A phenylalanine on a β-strand offers a flat, nonpolar surface in this site on an Imm33-like domain-containing protein from Chromobacterium. Loops bearing more aromatic rings and several acidic side chains also line the site. The binder was a nanobody, and each mutant was compared with the best design up to that point, called the parent sequence.

Target sequence: MQNSQEQIEICQKYSSEIIAPDDGEMIAIALETIGQLPIRGIRTFKQDGDNISWFFYCGDFSEAPDFFKPMHLSHLNEYLPEVMKYLCLEPGYKFMVDPYGFEDVWKEI

Starting nanobody: QLQLVESGGGLVQAGGSMRLSCAASRNFNNMKMGWHRQAPGKQRELVAKIFIGFTDYADSVKGRFTISRDNTKNTVYLQMNSLKVEDTAVYYCAAFVILTMQDYWGQGTQVTVSS

In silico complex, binder last:
């Protein structure tokens, strides 16, 4: 995936290394939450054999079975265009955003 | 707090089968779950993992081991078939909680495969 200027600027703003997702990487997304706010992302470290590092959901987290669904990263823009600028934040980062100017980005220690 | 308790280990002859269980103290619907093993003098290695319908296996166990889960019982299983002496190890259940990015480990169960 090619880095955009906005992706670079977000990483610089929050003192993150610029780490693009791997080609062919999958993401996990809570599809049934789309439309709720805030929009949330979590980038975890990939362990041996992992093909998912990014997790996205909106509104409240739920413990329901199948809350997260796998999706090819190439389809993410169709569902959550608002998160594309955060994709190069290094593992350990989380964010919450809304369309009214709220943005909270931090690294989980 | 998450507690993981492995069971089902023991002594088995080569070519035999064994099933390990890992009971979790609460549901793990949104956790990456897996099995690791450590043979004497070796580093701990991933054996199998499961998350939202994805499973993955170490090359050395593909076709012989199957990971599965029962969310109603908060239990993860490792079915081990066609066991070899080189499968002898302490087997650990592990969980990675996505929301907090925290790892949890069980205490391990010994599997010994005799020739």
């Amino acid at each position: 995936m090619q880095n955009s200027q906005e992706q670079i600027e977000i990483c610089q703003k929050y003192s993150s290394e610029i780490i693009a997702p791997d080609d062919g990487e999958m993401i996990a997304i809570a599809l049934e939450t789309i439309g709720q706010l805030p929009i949330r992302g979590i980038r975890t470290f990939k362990q041996d054999g992992d093909n998912i590092s990014w997790f996205f959901y909106c509104g409240d987290f739920s413990e329901a079975p199948d809350f997260f669904k796998p999706m090819h990263l190439s389809h993410l823009n169709e569902y959550l265009p608002e998160v594309m600028k955060y994709l190069c934040l290094e593992p350990g980062y989380k964010f919450m955003v809304d369309p009214y100017g709220f943005e909270d980005v931090w690294k989980e220690i | 707090q998450l507690q993981l308790v492995e069971s089902g280990g023991g002594l088995v002859q080569a070519g035999g089968s064994m099933r390990l269980s890992c009971a979790a103290s609460r549901n793990f619907n949104n956790m990456k779950m897996g099995w690791h093993r450590q043979a004497p003098g070796k580093q701990r290695e991933l054996v199998a993992k499961i998350f939202i319908g994805f499973t993955d296996y170490a090359d050395s166990v593909k076709g012989r081991f199957t990971i599965s889960r029962d969310n109603t019982k908060n239990t993860v299983y490792l079915q081990m078939n066609s066991l070899k002496v080189e499968d002898t190890a302490v087997y650990y259940c592990a969980a990675f909680v996505i929301l907090t990015m925290q790892d949890y480990w069980g205490q391990g169960t010994q599997v010994t495969v005799s020739s």

All structures and outcomes here were computed, and none was checked by experiment. Residues are numbered sequentially along each chain, without an antibody numbering scheme.

In the starting model that phenylalanine, target F55, lay against binder F51 of CDR2 and I98 of CDR3. The binder's CDR1 asparagines met the target loop around F61 and E63, while its K32 and K49 formed salt bridges with target D50.

## Mutant 1: N30S

The CDR1 edit N30S left predicted affinity about the same and was not kept. Asparagine had rested on target F61 and F68 and hydrogen-bonded to the S62 backbone. Serine retained F61 and bonded to target E63 instead, apparently an even trade between small polar residues.

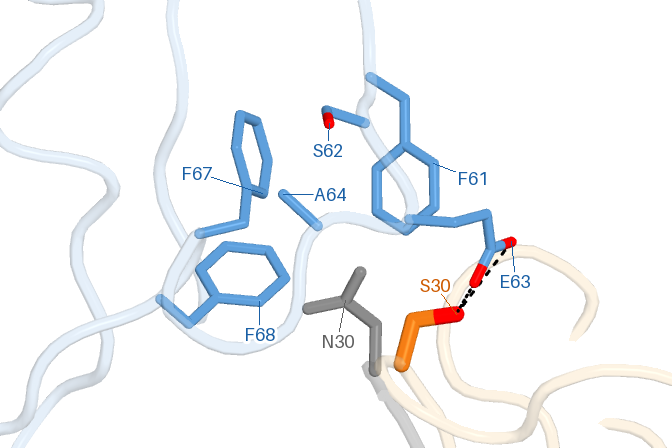
Binder edit N30S, with the old side chain in gray, the new one in orange and target residues including F61, S62, E63 and F68 in blue. In every panel, a dashed line is a polar contact in that particular model; only those that persist from model to model count as bonds in the text.

## Mutant 2: N27I and F54V

Combining N27I in CDR1 with F54V in CDR2 was predicted to diminish binding, so the parent sequence stayed. Isoleucine touched target E63 just as asparagine had. The ring of binder F54 had spanned target M26, I52 and P70, whereas valine found no lasting partner, although binder D56 now reached target G49. The lost nonpolar contact is a likely cause, but neither edit was tested alone.

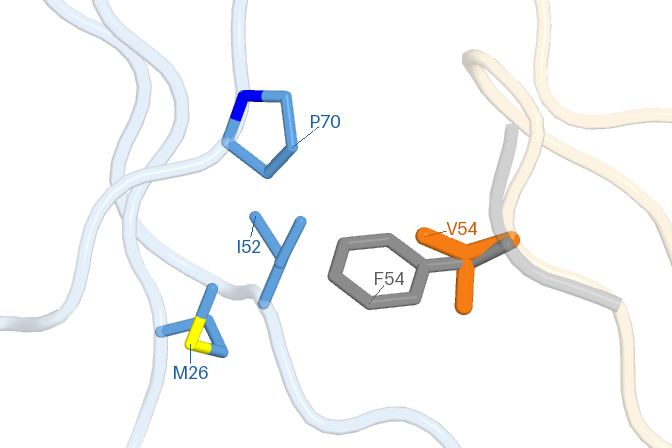
Binder edit F54V beside target M26, I52 and P70.

## Mutant 3: F96L and L99D

With F96L and L99D, both in CDR3, the modelled interface deteriorated sharply, and the pair was dropped. Binder F96 had leaned on target T44, while L99 had touched target Y57 and F61 and bonded through its backbone to K94. The mutant could not be placed reliably. A charge beside aromatic rings may be costly, though the smaller residue at 96 could also have contributed.

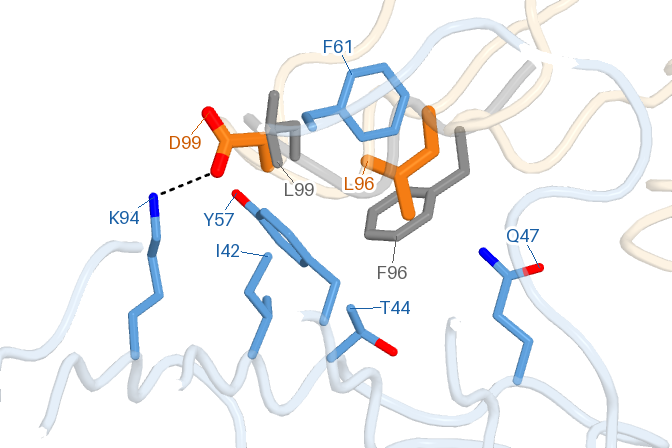
Binder edits F96L and L99D among target T44, Y57, F61 and K94.

## Mutant 4: I98L

The CDR3 edit I98L scored below the parent sequence and was discarded. Isoleucine had sat against target F55, but leucine gave no dependable binding pose. The two differ only in where they branch, which suggests that shape matters here as well as hydrophobicity.

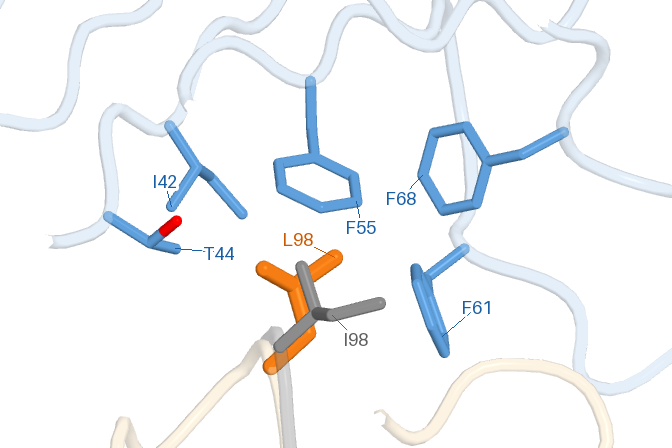
Binder edit I98L with target I42, T44, F55, F61 and F68.

## Mutant 5: D56R

The CDR2 edit D56R was predicted to boost binding and entered the parent sequence. Aspartate had only grazed target D48 and G49. Arginine settled against G49, while binder K49 exchanged its hydrogen bond to the target D48 backbone for a packing contact. With D48 and D50 in this target loop, replacing a negative charge with a positive one plausibly turned repulsion into attraction.

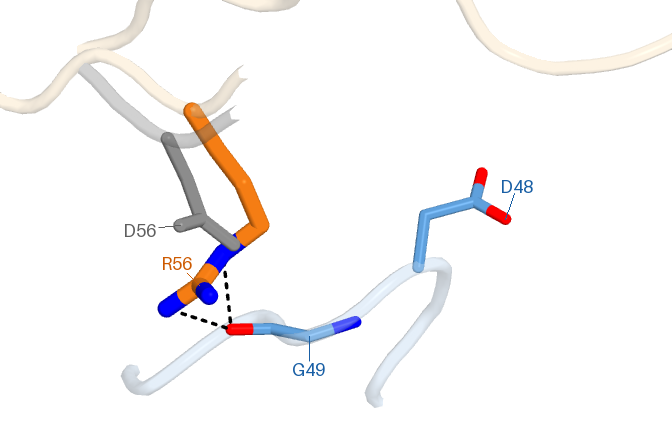
Binder edit D56R next to target D48 and G49.

## Mutant 6: M101F

After M101F in CDR3, predicted affinity was essentially unchanged, and methionine stayed. The ring preserved contacts with target G92, K94 and E108 and added I42, R43, T44 and I109, while binder K49 stopped packing against target D48. Touching more residues did not translate into a better prediction.

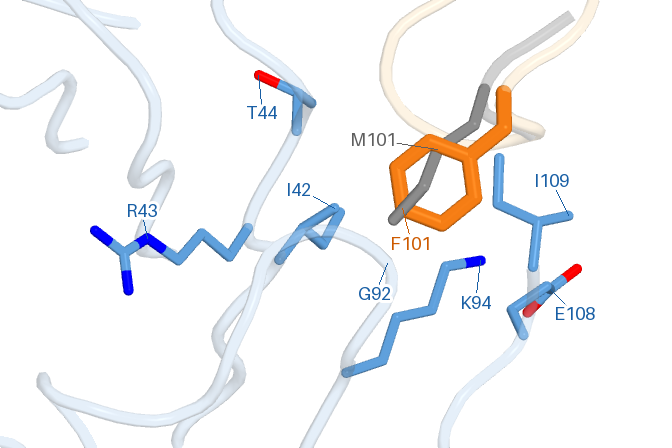
Binder edit M101F among target I42, R43, T44, G92, K94, E108 and I109.

## Mutant 7: K49Y

With K49Y in CDR2, predicted affinity was lower, so lysine was retained. It had formed a salt bridge with target D50, bonded to the Q47 backbone and touched D48. Tyrosine engaged only target D50, through packing and a hydrogen bond. A neutral ring is probably a poor substitute for a positive charge at this acidic loop.

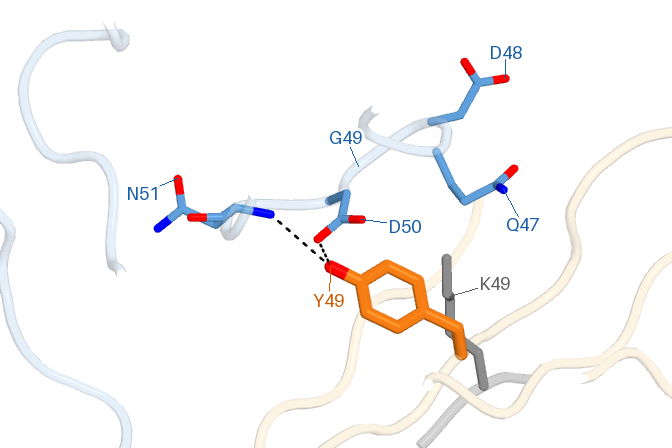
Binder edit K49Y beside the target stretch from Q47 to N51.

## Mutant 8: F51V and F96Y

Pairing F51V in CDR2 with F96Y in CDR3 improved the modelled interface, and both edits were carried forward. Valine gave up target F55 and only brushed target I52. Tyrosine, with its extra hydroxyl, kept target T44, reached Q47 and hydrogen-bonded to the F45 backbone.

Binder K32 also gained hydrogen bonds to target T44 and the backbones of F45 and I52, while binder N29 and K49 lost packing against target A64 and D48, respectively. A richer polar network may explain the gain, but the credit cannot be divided between the edits.

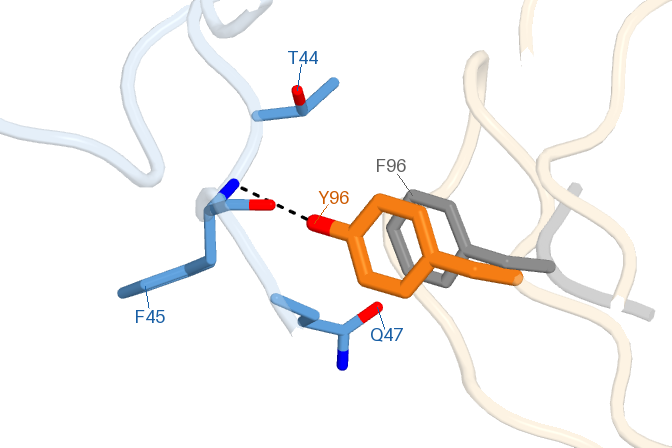
Binder edit F96Y with target T44, F45 and Q47.

## Mutant 9: R56H and I98N

The mutant carrying R56H in CDR2 and I98N in CDR3 scored far below the new parent sequence and was set aside. Binder R56 had bonded to the target D48 backbone and touched G49, and binder I98 had met target F55. No trustworthy pose emerged. Either weaker positive charge near the acidic loop or a polar amide against the ring could have been responsible.

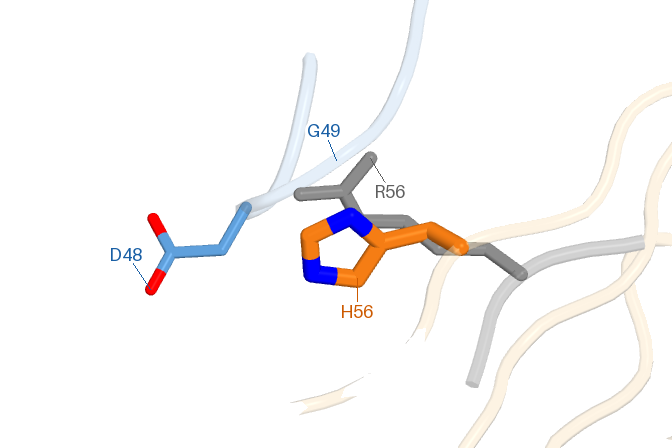
Binder edit R56H near target D48 and G49.

## Mutant 10: I98T

On its own, I98T was predicted to diminish binding greatly and was rejected. The model was too uncertain to show what replaced isoleucine's contact with target F55. Threonine branches at the same point but is shorter and polar, so branching alone seems insufficient at this CDR3 position.

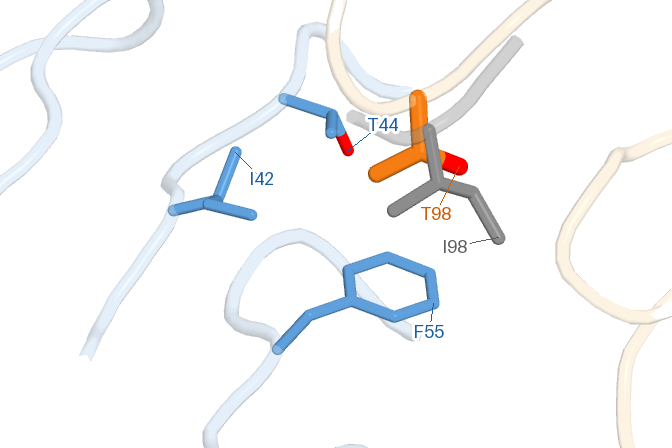
Binder edit I98T with target I42, T44 and F55.

## Mutant 11: K49I and I98M

With K49I in CDR2 and I98M in CDR3, predicted affinity was much lower, and neither edit survived. Lysine had by now formed salt bridges with target D48 and D50, alongside its bond to the Q47 backbone. The mutant lacked a reliable pose. Losing that charge and offering target F55 a flexible methionine may both have hurt, in keeping with the earlier single edits.

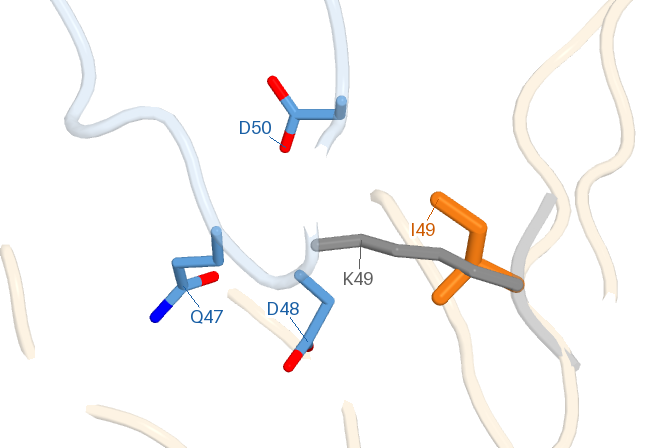
Binder edit K49I, with the mutant laid onto the parent sequence's pose, beside target Q47, D48 and D50.

## Mutant 12: K32Y

The CDR1 edit K32Y made the modelled interface deteriorate severely and was not adopted. Tyrosine retained contact with target F55 but lost lysine's salt bridge to D50 and its hydrogen bonds to target T44, F45 and I52. Binder framework residues H36 and L46 also let go of target D48, and binder K49 lost its bond to target Q47. A bulky, neutral ring presumably cannot serve several acceptors as lysine's charged tip can.

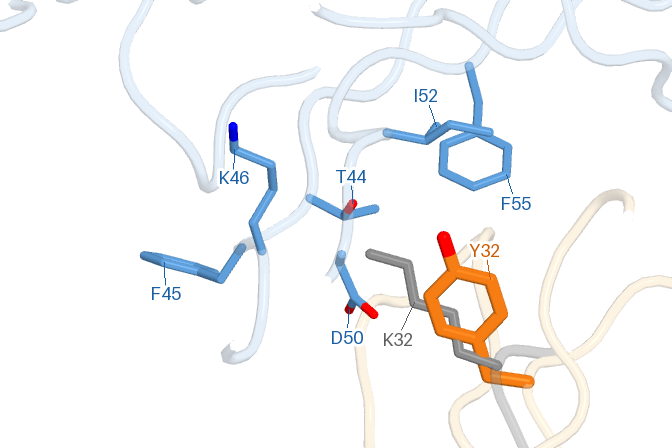
Binder edit K32Y among target T44, F45, D50, I52 and F55.

## Mutant 13: K32R and L99F

Together, K32R in CDR1 and L99F in CDR3 scored far below the parent sequence, which remained in place. Arginine preserved lysine's polar partners but lost target F55. Phenylalanine kept the backbone bond to target K94 and touched I42 instead of F61. Binder I98 gained target T44, but binder R26 lost a salt bridge to target E63, and the framework contacts with target D48 disappeared. The larger side chains may have shifted the nanobody, though their separate effects are unknown.

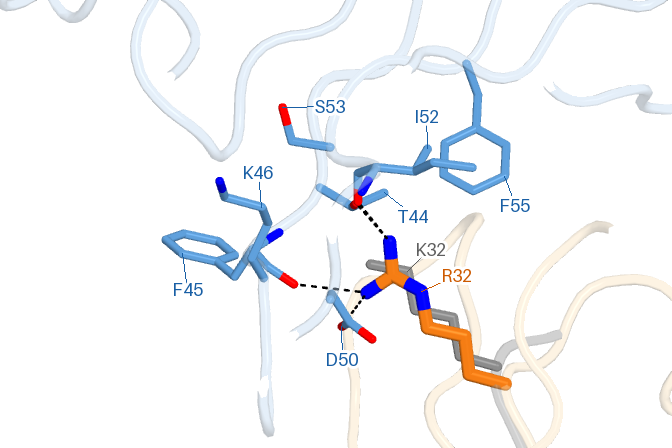
Binder edit K32R among target T44, F45, D50, I52 and F55.

## Mutant 14: F54I

With F54I in CDR2, predicted affinity was higher, and the edit joined the parent sequence. By this stage binder F54 no longer held a consistent target contact. Isoleucine reached target P70, binder I52 moved from target F55 to A28, and binder M101 gained target F45. Isoleucine may fit where the ring no longer settled and valine fell short, although valine was tested in an earlier background with a second edit.

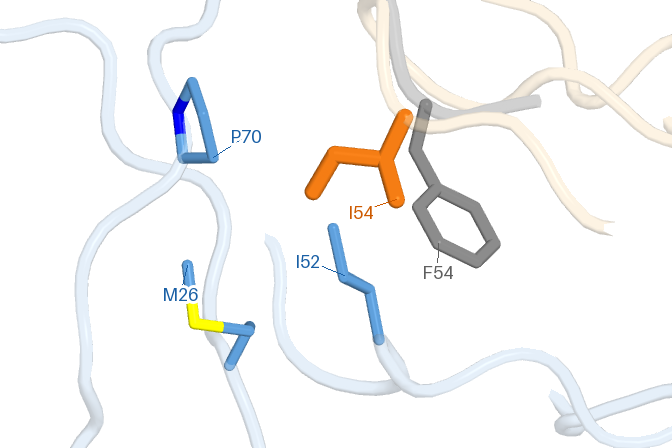
Binder edit F54I beside target M26, I52 and P70.

## Mutant 15: N30G and Y96D

N30G in CDR1 plus Y96D in CDR3 was predicted to diminish binding steeply, and both were dropped. Glycine lost target F68 and the S62 backbone bond, scarcely reaching F61. Aspartate lost target T44 and the F45 backbone bond, merely skimming F45 and Q47, while binder K49 lost its salt bridge to target D48. Both edits removed packing and hydrogen bonding, so either could explain the decline.

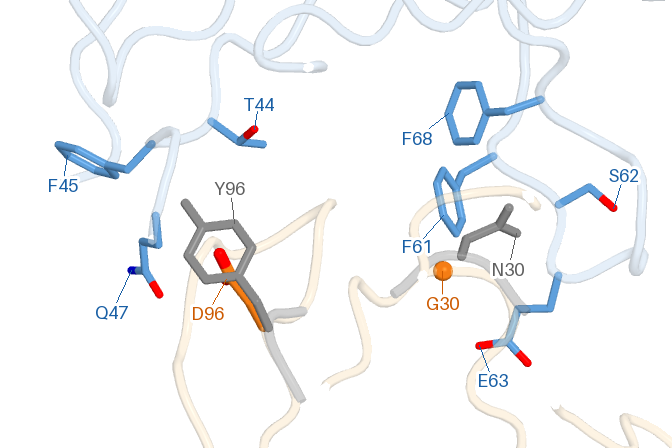
Binder edits N30G and Y96D with target T44, F45, Q47, F61, S62 and F68.

## Mutant 16: N30S

Tried again in the updated parent sequence, N30S scored about level with it and was not kept. Serine held target F61 but lost F68 and the S62 backbone bond, this time without a replacement. The contacts do not explain why that cost so little.

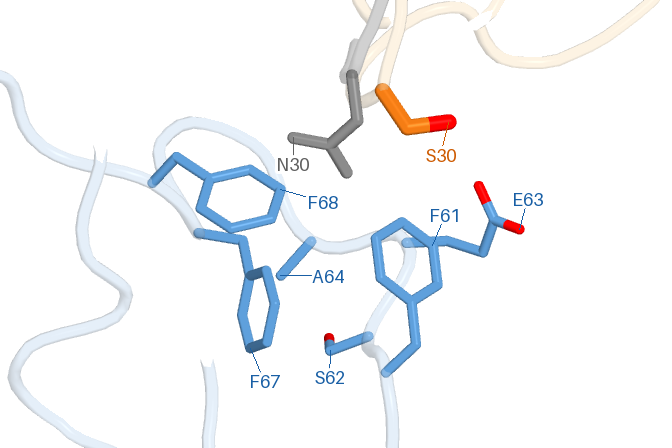
Binder edit N30S with target F61, S62, E63 and F68.

## What the predictions favor

The best design carried F51V, F54I, D56R and F96Y. It scored far above the starting nanobody, and its interface was modelled with confidence.

Final nanobody: QLQLVESGGGLVQAGGSMRLSCAASRNFNNMKMGWHRQAPGKQRELVAKIVIGITRYADSVKGRFTISRDNTKNTVYLQMNSLKVEDTAVYYCAAYVILTMQDYWGQGTQVTVSS

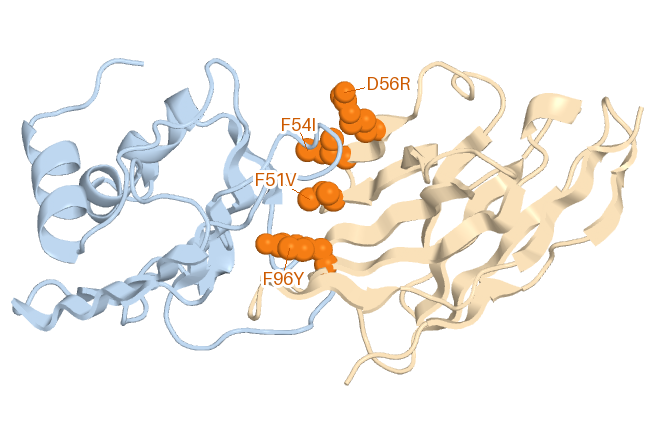
The final complex, with the target in pale blue, the binder in pale orange and the side chains that differ from the start as orange spheres.

The predictions favor positive charge facing the target's acidic D48–D50 loop: lysines at binder positions 32 and 49, and arginine at 56. They also favor well-fitted aliphatic residues, with binder I98 on target F55, I54 on target P70 and, less certainly, L99 on target F61. Tyrosine at binder 96, favored together with valine at 51, supplies both packing and a hydrogen bond to the target backbone.

There is some freedom at binder 30, which tolerated serine, and at 101, which tolerated phenylalanine. The predictions argue against an acid at binder 56, tyrosine in place of either lysine, and even close substitutes for I98. Acids at binder 96 or 99 and the K32R–L99F combination also look unfavorable, though those edits were seen only in pairs.